Interviewer: What chemical problem does this site pose?

Designer: The target, a DUF4156 domain-containing protein from Roseobacteraceae, presents strands where valines and an alanine mingle with glutamines and charged residues. A binder has to cover the greasy parts without stranding the polar ones. Every structure and binding effect here is a prediction and may be mistaken.

Interviewer: The target sequence is: MKLAVAGVVALGVLAGCTDSQNRIAFDGQYFRTKVSKVDKQRHVFTVRIRDVARSLDGAREAGRHAGVSYCVENYGSSKITWAVGPDTPPEELQIVDNTLVFQGVCPQL

The starting nanobody, numbered sequentially along its chain, is: EVQLVESGGGVVQPGGSLRLSCVASRIDISIHVMAWYRQTPGNQRDWLATIFVDGDTRYADSVKGRFTVSRDNAKNTVYLQMNSLRPEDTALYYCRDRLLGYWGQGTLVTVSS

This is the structural model for those sequences.
């Protein structure tokens, strides 16, 4: 018997635009992420990833996922140009109060 | 088109100081992550310093304590103050807009007696 699990789609109504619980583990850890547009330029965004001390590698991938999700939702593309991002060397990263900050640009189609 | 123009390079004795400037046109750097790099012949460009949108900074170990990056948003300009210069600081110095990926053309710094 196959489940008509179409009801699970109700979980996709998380359009709240606030800090949401991550449901995906990165490097075995969960991270809270927040994506914000830069003032008056929607193609430019920031990602804040909390609890970086749990795993820097995990936080980098959580931030990558958050940025990709944002750009796909807003611009239909996952191609991001990162000013500071998931592949930036550790010494060049901005980490303040256990929070990692990325900045990137979504592509324009 | 966006341009980044570095200036302030020159010849200086060891222990001396120089201040580099990077003037941006056709962009507002106040919302951009900006950085400085240097390059010697035959080598890759080395990262030196980054200034973030909120004014936070990061430095490579080789220049920490000697170099200071800053910006003046009203002049659309980024600065690199270089103190206690050494012969190994001789290089072509580049400003970069990390958000959009633009590079300046570079300014030469020579540290020599």
């Amino acid at each position: 018997m196959k489940l008509a699990v179409a009801g699970v789609v109700a979980l996709g109504v998380l359009a709240g635009c606030t800090d949401s619980q991550n449901r995906i583990a990165f490097d075995g850890q969960y991270f809270r992420t927040k994506v914000s547009k830069v003032d008056k330029q929607r193609h430019v965004f920031t990602v804040r990833i909390r609890d970086v001390a749990r795993s820097l590698d995990g936080a980098r991938e959580a931030g990558r996922h958050a940025g990709v999700s944002y750009c796909v939702e807003n611009y239909g593309s996952s191609k991001i140009t990162w000013a500071v991002g998931p592949d930036t060397p550790p010494e060049e990263l901005q980490i303040v109060d256990n929070t990692l900050v990325f900045q990137g640009v979504c592509p324009q189609l | 088109e966006v341009q980044l123009v570095e200036s302030g390079g020159g010849v200086v004795q060891p222990g001396g100081s120089l201040r580099l400037s990077c003037v941006a046109s056709r962009i507002d750097i106040s919302i951009h992550v900006m950085a400085w790099y240097r390059q010697t012949p035959g080598n890759q460009r080395d990262w030196l310093a980054t200034i973030f949108v909120d004014g936070d900074t990061r430095y490579a170990d080789s220049v920490k304590g000697r170099f200071t990056v800053s910006r003046d948003n009203a002049k659309n300009t980024v600065y690199l103050q270089m103190n206690s210069l050494r012969p190994e600081d001789t290089a072509l110095y580049y400003c970069r807009d990390r958000l959009l990926g633009y590079w300046g053309q570079g300014t030469l710094v020579t540290v020599s007696s």

The first mutant has R98→K and L99→A in CDR3. R98 touches target A83, hydrogen-bonds to its backbone and salt-bridges to E92; L99 lies against target V44, A83 and Q103 through V105. Which way would binding move?

Designer: Upward, most likely, so this becomes the current lead. K98 keeps arginine's contacts, A99 only grazes the surface, and binder L100 now meets target R42. Binder V33 loses target A83, and binder R58 its bond to target I95. Less bulk may let the loop settle, but neither change is tested alone.

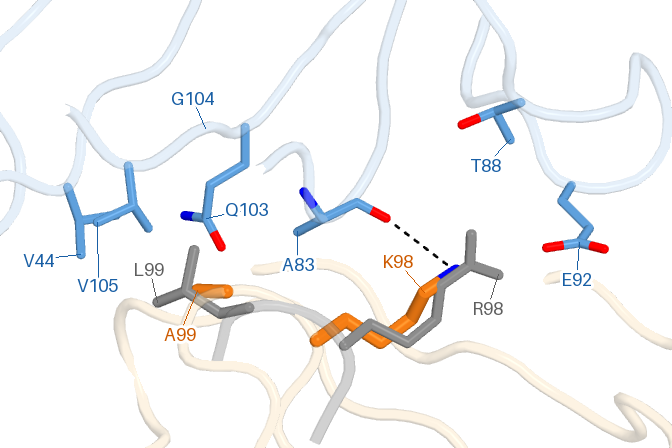
R98→K and L99→A near target V44, A83 and E92, with old side chains gray, new ones orange and target residues blue. Throughout, dashed lines are the polar contacts of just the one model drawn; some don't hold up in repeat predictions, and the text doesn't count them.

Interviewer: Next come R26→E in CDR1, K98→I and L100→S. R26 makes a backbone hydrogen bond with target R42, which L100 also touches, and K98 holds target A83 and E92. Is binding lost?

Designer: Yes, predicted binding declines sharply, with no reliable pose. Isoleucine cannot form a salt bridge and serine offers little packing; either could matter.

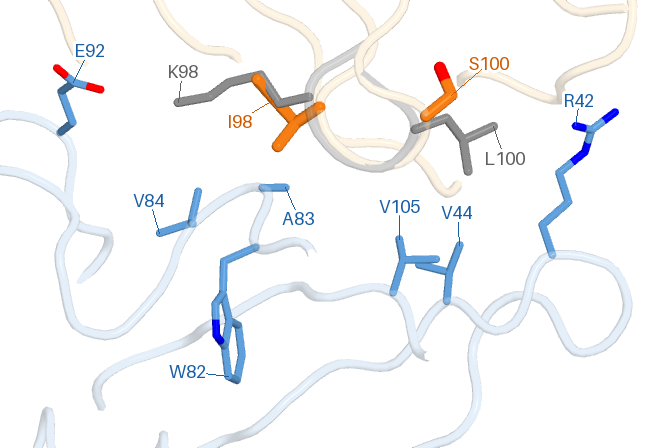
K98→I and L100→S overlaid on the lead's pose, near target R42, A83 and E92.

Interviewer: H32 in CDR1 just brushes target D39, V44 and Q103. What's the verdict on H32→Y?

Designer: Favorable: stronger predicted binding, and it becomes the current lead. Y32 hydrogen-bonds to target D39 and rests on V44. Its longer reach probably lets the hydroxyl find the carboxylate while the ring covers the valine.

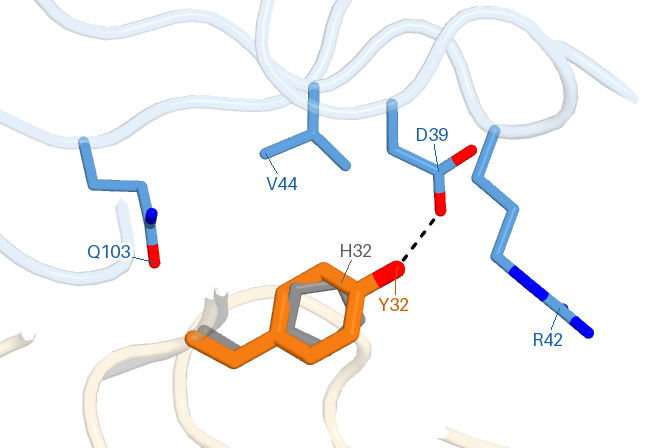
H32→Y beside target D39, R42, V44 and Q103.

Interviewer: Consider I31→Y, V33→N and L100→I. I31 touches target V38, V33 touches target A83, V84 and Q103, and both make backbone hydrogen bonds with Q103. L100 meets target R42. An upgrade?

Designer: No, a large predicted downgrade, without a credible placement. Asparagine may suit those nonpolar neighbors poorly, though the blame cannot be divided.

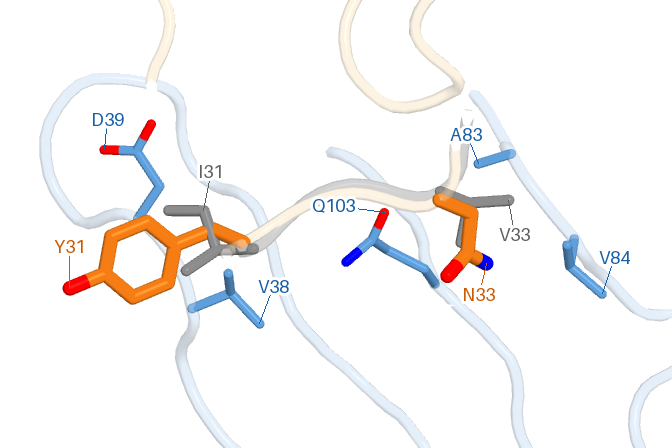
I31→Y and V33→N overlaid on the lead's pose, near target V38, V84 and Q103.

Interviewer: Suppose the current lead acquires Y32→N, replacing the residue on target D39 and V44. Where would binding go?

Designer: Steeply downward, most likely. N32 only skims target Q103. Asparagine can hydrogen-bond, but like histidine it seems too short to do tyrosine's job.

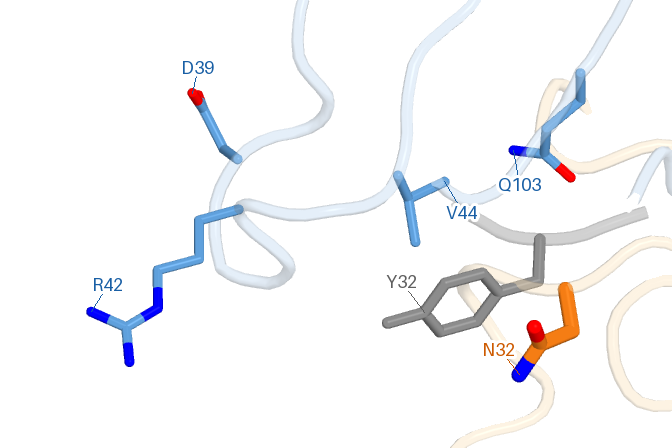
Y32→N beside target D39, V44 and Q103.

Interviewer: Take V53→L and D56→E in CDR2, plus L100→K. V53 grazes target Q103, D56 lies against target Q94, and L100 against target R42. Does binding suffer?

Designer: Yes, heavily, in the prediction. L53 packs against target V38 and Q103, and E56 adds a hydrogen bond to target Q94, but K100 finds no lasting partner. Repulsion from target R42 may outweigh those gains.

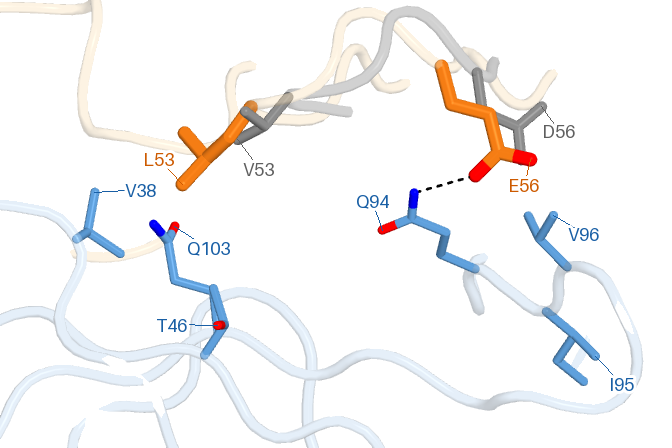
V53→L and D56→E near target V38, Q94 and Q103.

Interviewer: I31 contacts target V38 and Q103, while A99 lightly meets target T81, A83, Q103 and V105. Your verdict on I31→M with A99→Y?

Designer: Unfavorable: much weaker predicted binding, and no dependable pose. Tyrosine may overcrowd position 99, although this pair alone cannot show that.

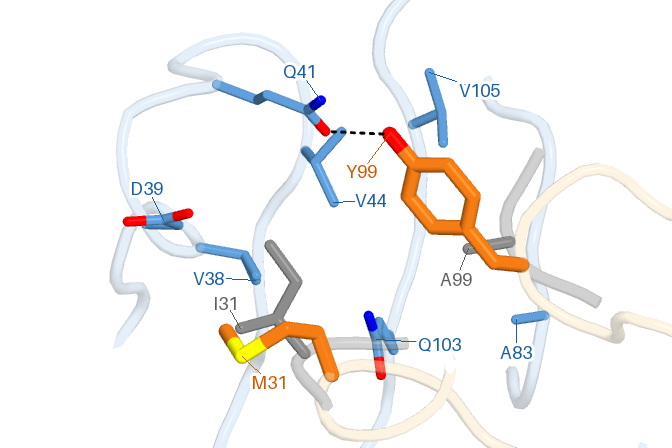
I31→M and A99→Y near target V38, A83 and V105.

Interviewer: Y32 holds target D39 and V44; V33 sits on target A83, V84 and Q103. Is Y32→H with V33→T an upgrade?

Designer: No, a major predicted downgrade, with the pose unresolved. Histidine gives up tyrosine's reach, but earlier designs dock with it, so threonine's hydroxyl on a largely nonpolar patch may add to the damage.

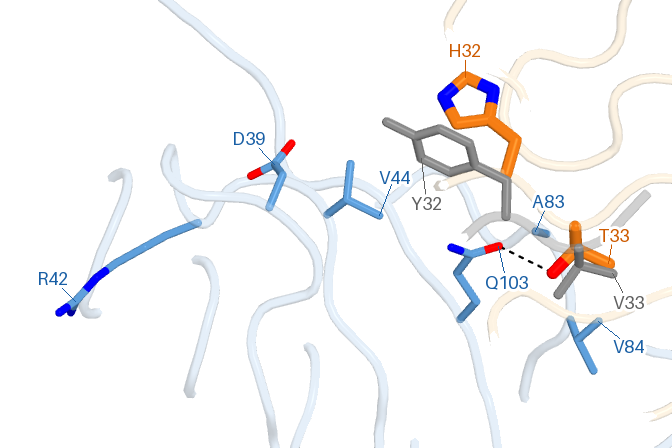
Y32→H and V33→T near target D39, V44 and V84.

Interviewer: If L100→V alone alters the residue against target R42, which way does binding move?

Designer: Far downward, most likely. V100 scarcely reaches target R42 and V105, though binder R26 regains a backbone hydrogen bond with R42. Leucine's extra length probably lets it lie along the arginine's hydrocarbon stem.

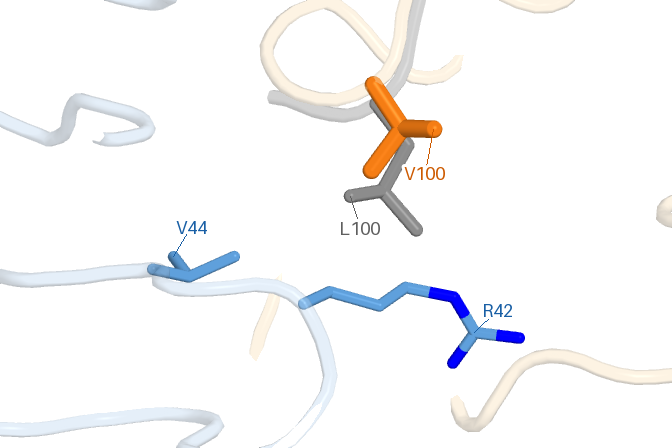
L100→V beside target R42 and V44.

Interviewer: F52 in CDR2 rests on target V84 and Q94. Is binding lost with F52→E?

Designer: Yes, predicted binding falls drastically, and no convincing pose emerges. A carboxylate is presumably a poor cover for valine, and target E92 nearby could repel it.

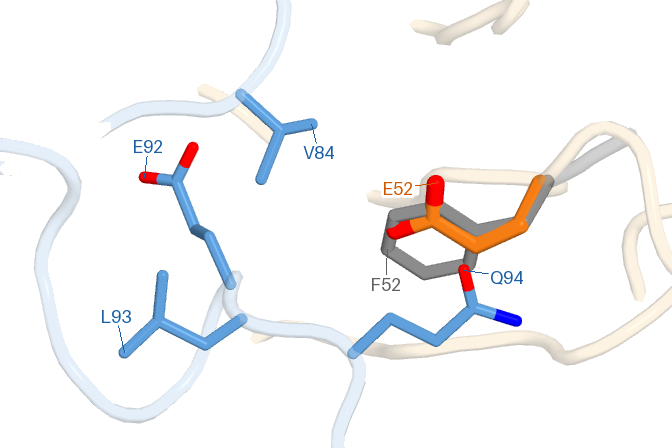
F52→E overlaid on the lead's pose, near target V84, E92 and Q94.

Interviewer: Now Y32→H, K98→A and A99→L. Y32 engages target D39 and V44, K98 target A83 and E92, and A99 skims the surface around target V105. The verdict?

Designer: Unfavorable: far weaker predicted binding, with placement uncertain. Removing both tyrosine's hydroxyl and lysine's charge could explain it, and leucine may add crowding.

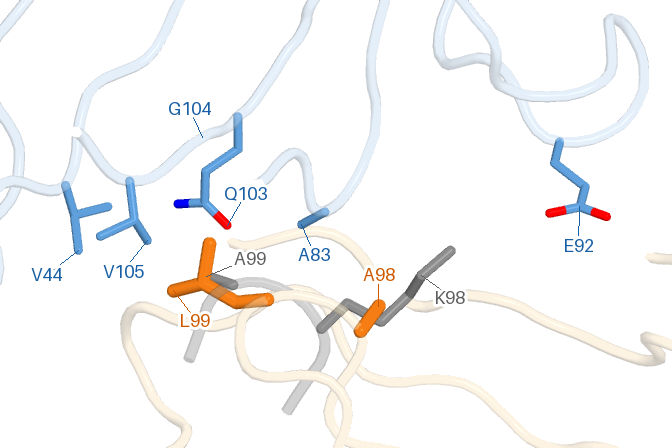
K98→A and A99→L near target A83, E92 and V105.

Interviewer: Do just Y32→H and K98→A, at those same contacts, improve on the current lead?

Designer: No, another large predicted downgrade with no trustworthy pose. So the drop does not require leucine at 99. Losing the links to target D39 and E92 may suffice.

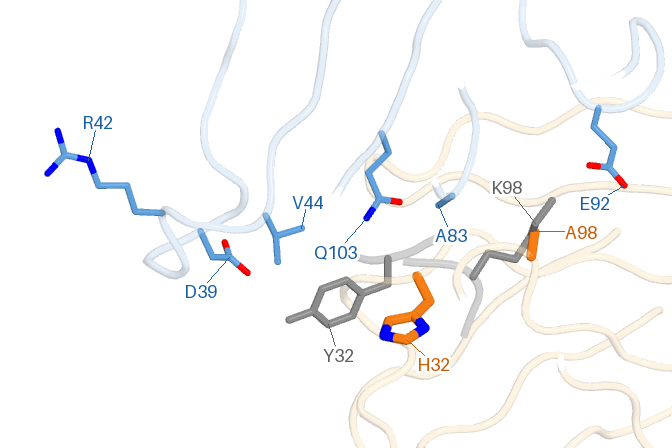
Y32→H and K98→A near target D39, A83 and E92.

Interviewer: Imagine V33→T with A99→L. V33 covers target A83, V84 and Q103, and A99 brushes target A83 and Q103 too. Which direction?

Designer: Sharply downward, most likely, again without a settled pose. Binder Y32 and K98 remain, so added polarity at 33, bulk at 99, or both seem costly in themselves.

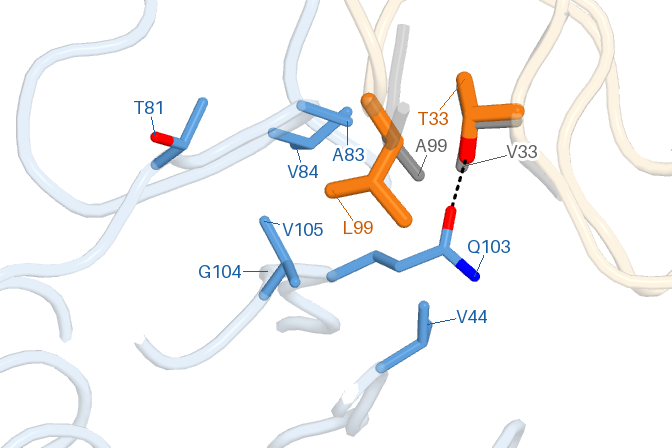
V33→T and A99→L near target A83, V84 and Q103.

Interviewer: F52 touches target V84 and Q94, V53 grazes target Q103, and D54 hydrogen-bonds to target Q94. Is binding lost with F52→I, V53→F and D54→W?

Designer: Yes, predicted binding declines greatly. I52 keeps target Q94 but loses V84, F53 reaches target T46 and V101, and W54 merely brushes target R48. Binder R26 bonds to target R42 again. The new packing apparently cannot replace the valine contact and aspartate's hydrogen bond.

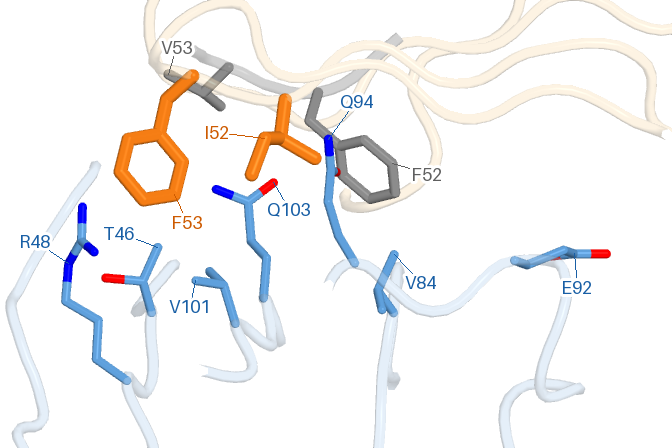
F52→I and V53→F near target T46, V84, Q94 and V101.

Interviewer: What's the verdict on L100→E, at the contact with target R42?

Designer: Unfavorable: much weaker predicted binding. Despite the opposite charges, E100 hardly meets R42 and forms no salt bridge. As with valine, the likely cost is leucine's packing.

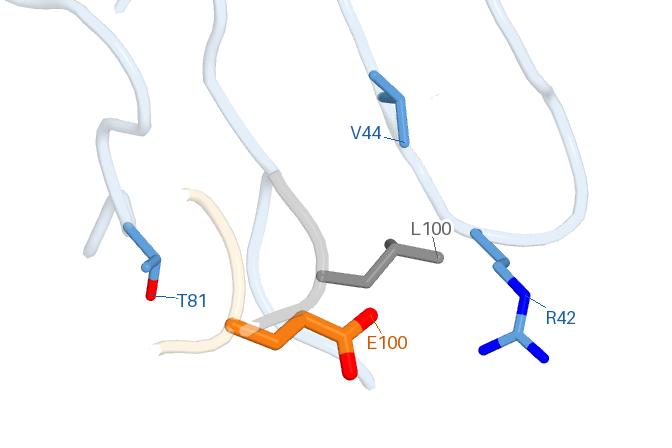
L100→E beside target R42, V44 and T81.

Interviewer: Here R26 only brushes target R42, I31 contacts target V38 and Q103, and D56 lies against target Q94. Is R26→M with I31→M and D56→Y an upgrade?

Designer: Yes, a predicted upgrade, and it becomes the current lead. M26 makes a backbone hydrogen bond with target R42, M31 keeps isoleucine's contacts and adds target D39, and Y56 spans target Q94 and V96. Binder R58 gains a bond to target E91's backbone and packs against E91 and L93. Broader packing and one less positive charge near R42 may help, but no change earns individual credit. Methionine fitting at 31 also points toward A99→Y as the trouble in their earlier pairing.

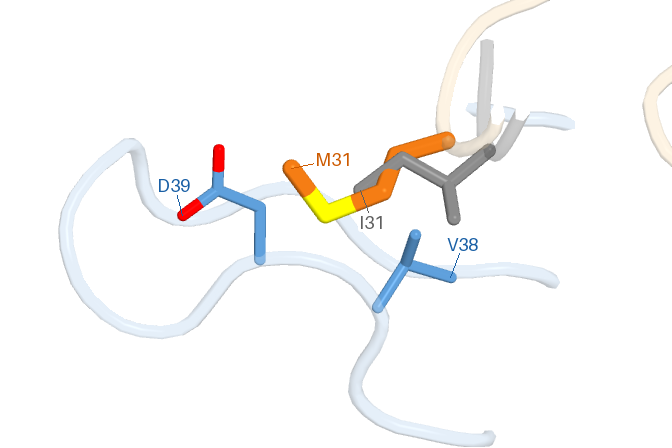
I31→M beside target V38 and D39.

Interviewer: Which design is best overall?

Designer: That one, carrying R26→M, I31→M, H32→Y, D56→Y, R98→K and L99→A. It has a confidently modelled interface and is predicted to bind far better than the start.

Its sequence is: EVQLVESGGGVVQPGGSLRLSCVASMIDISMYVMAWYRQTPGNQRDWLATIFVDGYTRYADSVKGRFTVSRDNAKNTVYLQMNSLRPEDTALYYCRDKALGYWGQGTLVTVSS

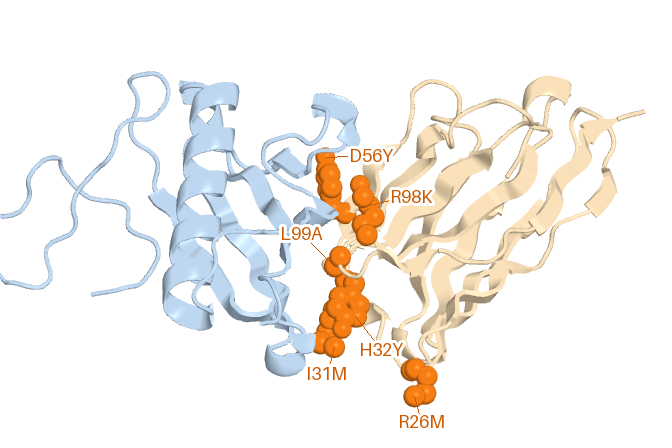
The whole final complex, with the target pale blue, the binder pale orange and side chains that differ from the start as orange spheres.

Interviewer: What does this target want from a binder?

Designer: The predictions most clearly favor tyrosine at binder position 32 for target D39 and V44, an aromatic ring at 52 over target V84, and leucine at 100 against target R42. Evidence from combined changes supports a positive residue at 98 for target E92, valine at 33, a small residue at 99, methionines at 26 and 31, and tyrosine at 56. Binder D54 bonds to target Q94, while W47 and R58, both untested, hold the region around target E91. The predictions argue against shortening 32 or 100, putting charge at 52 or 100 and, more tentatively, making 33 polar or 99 bulky.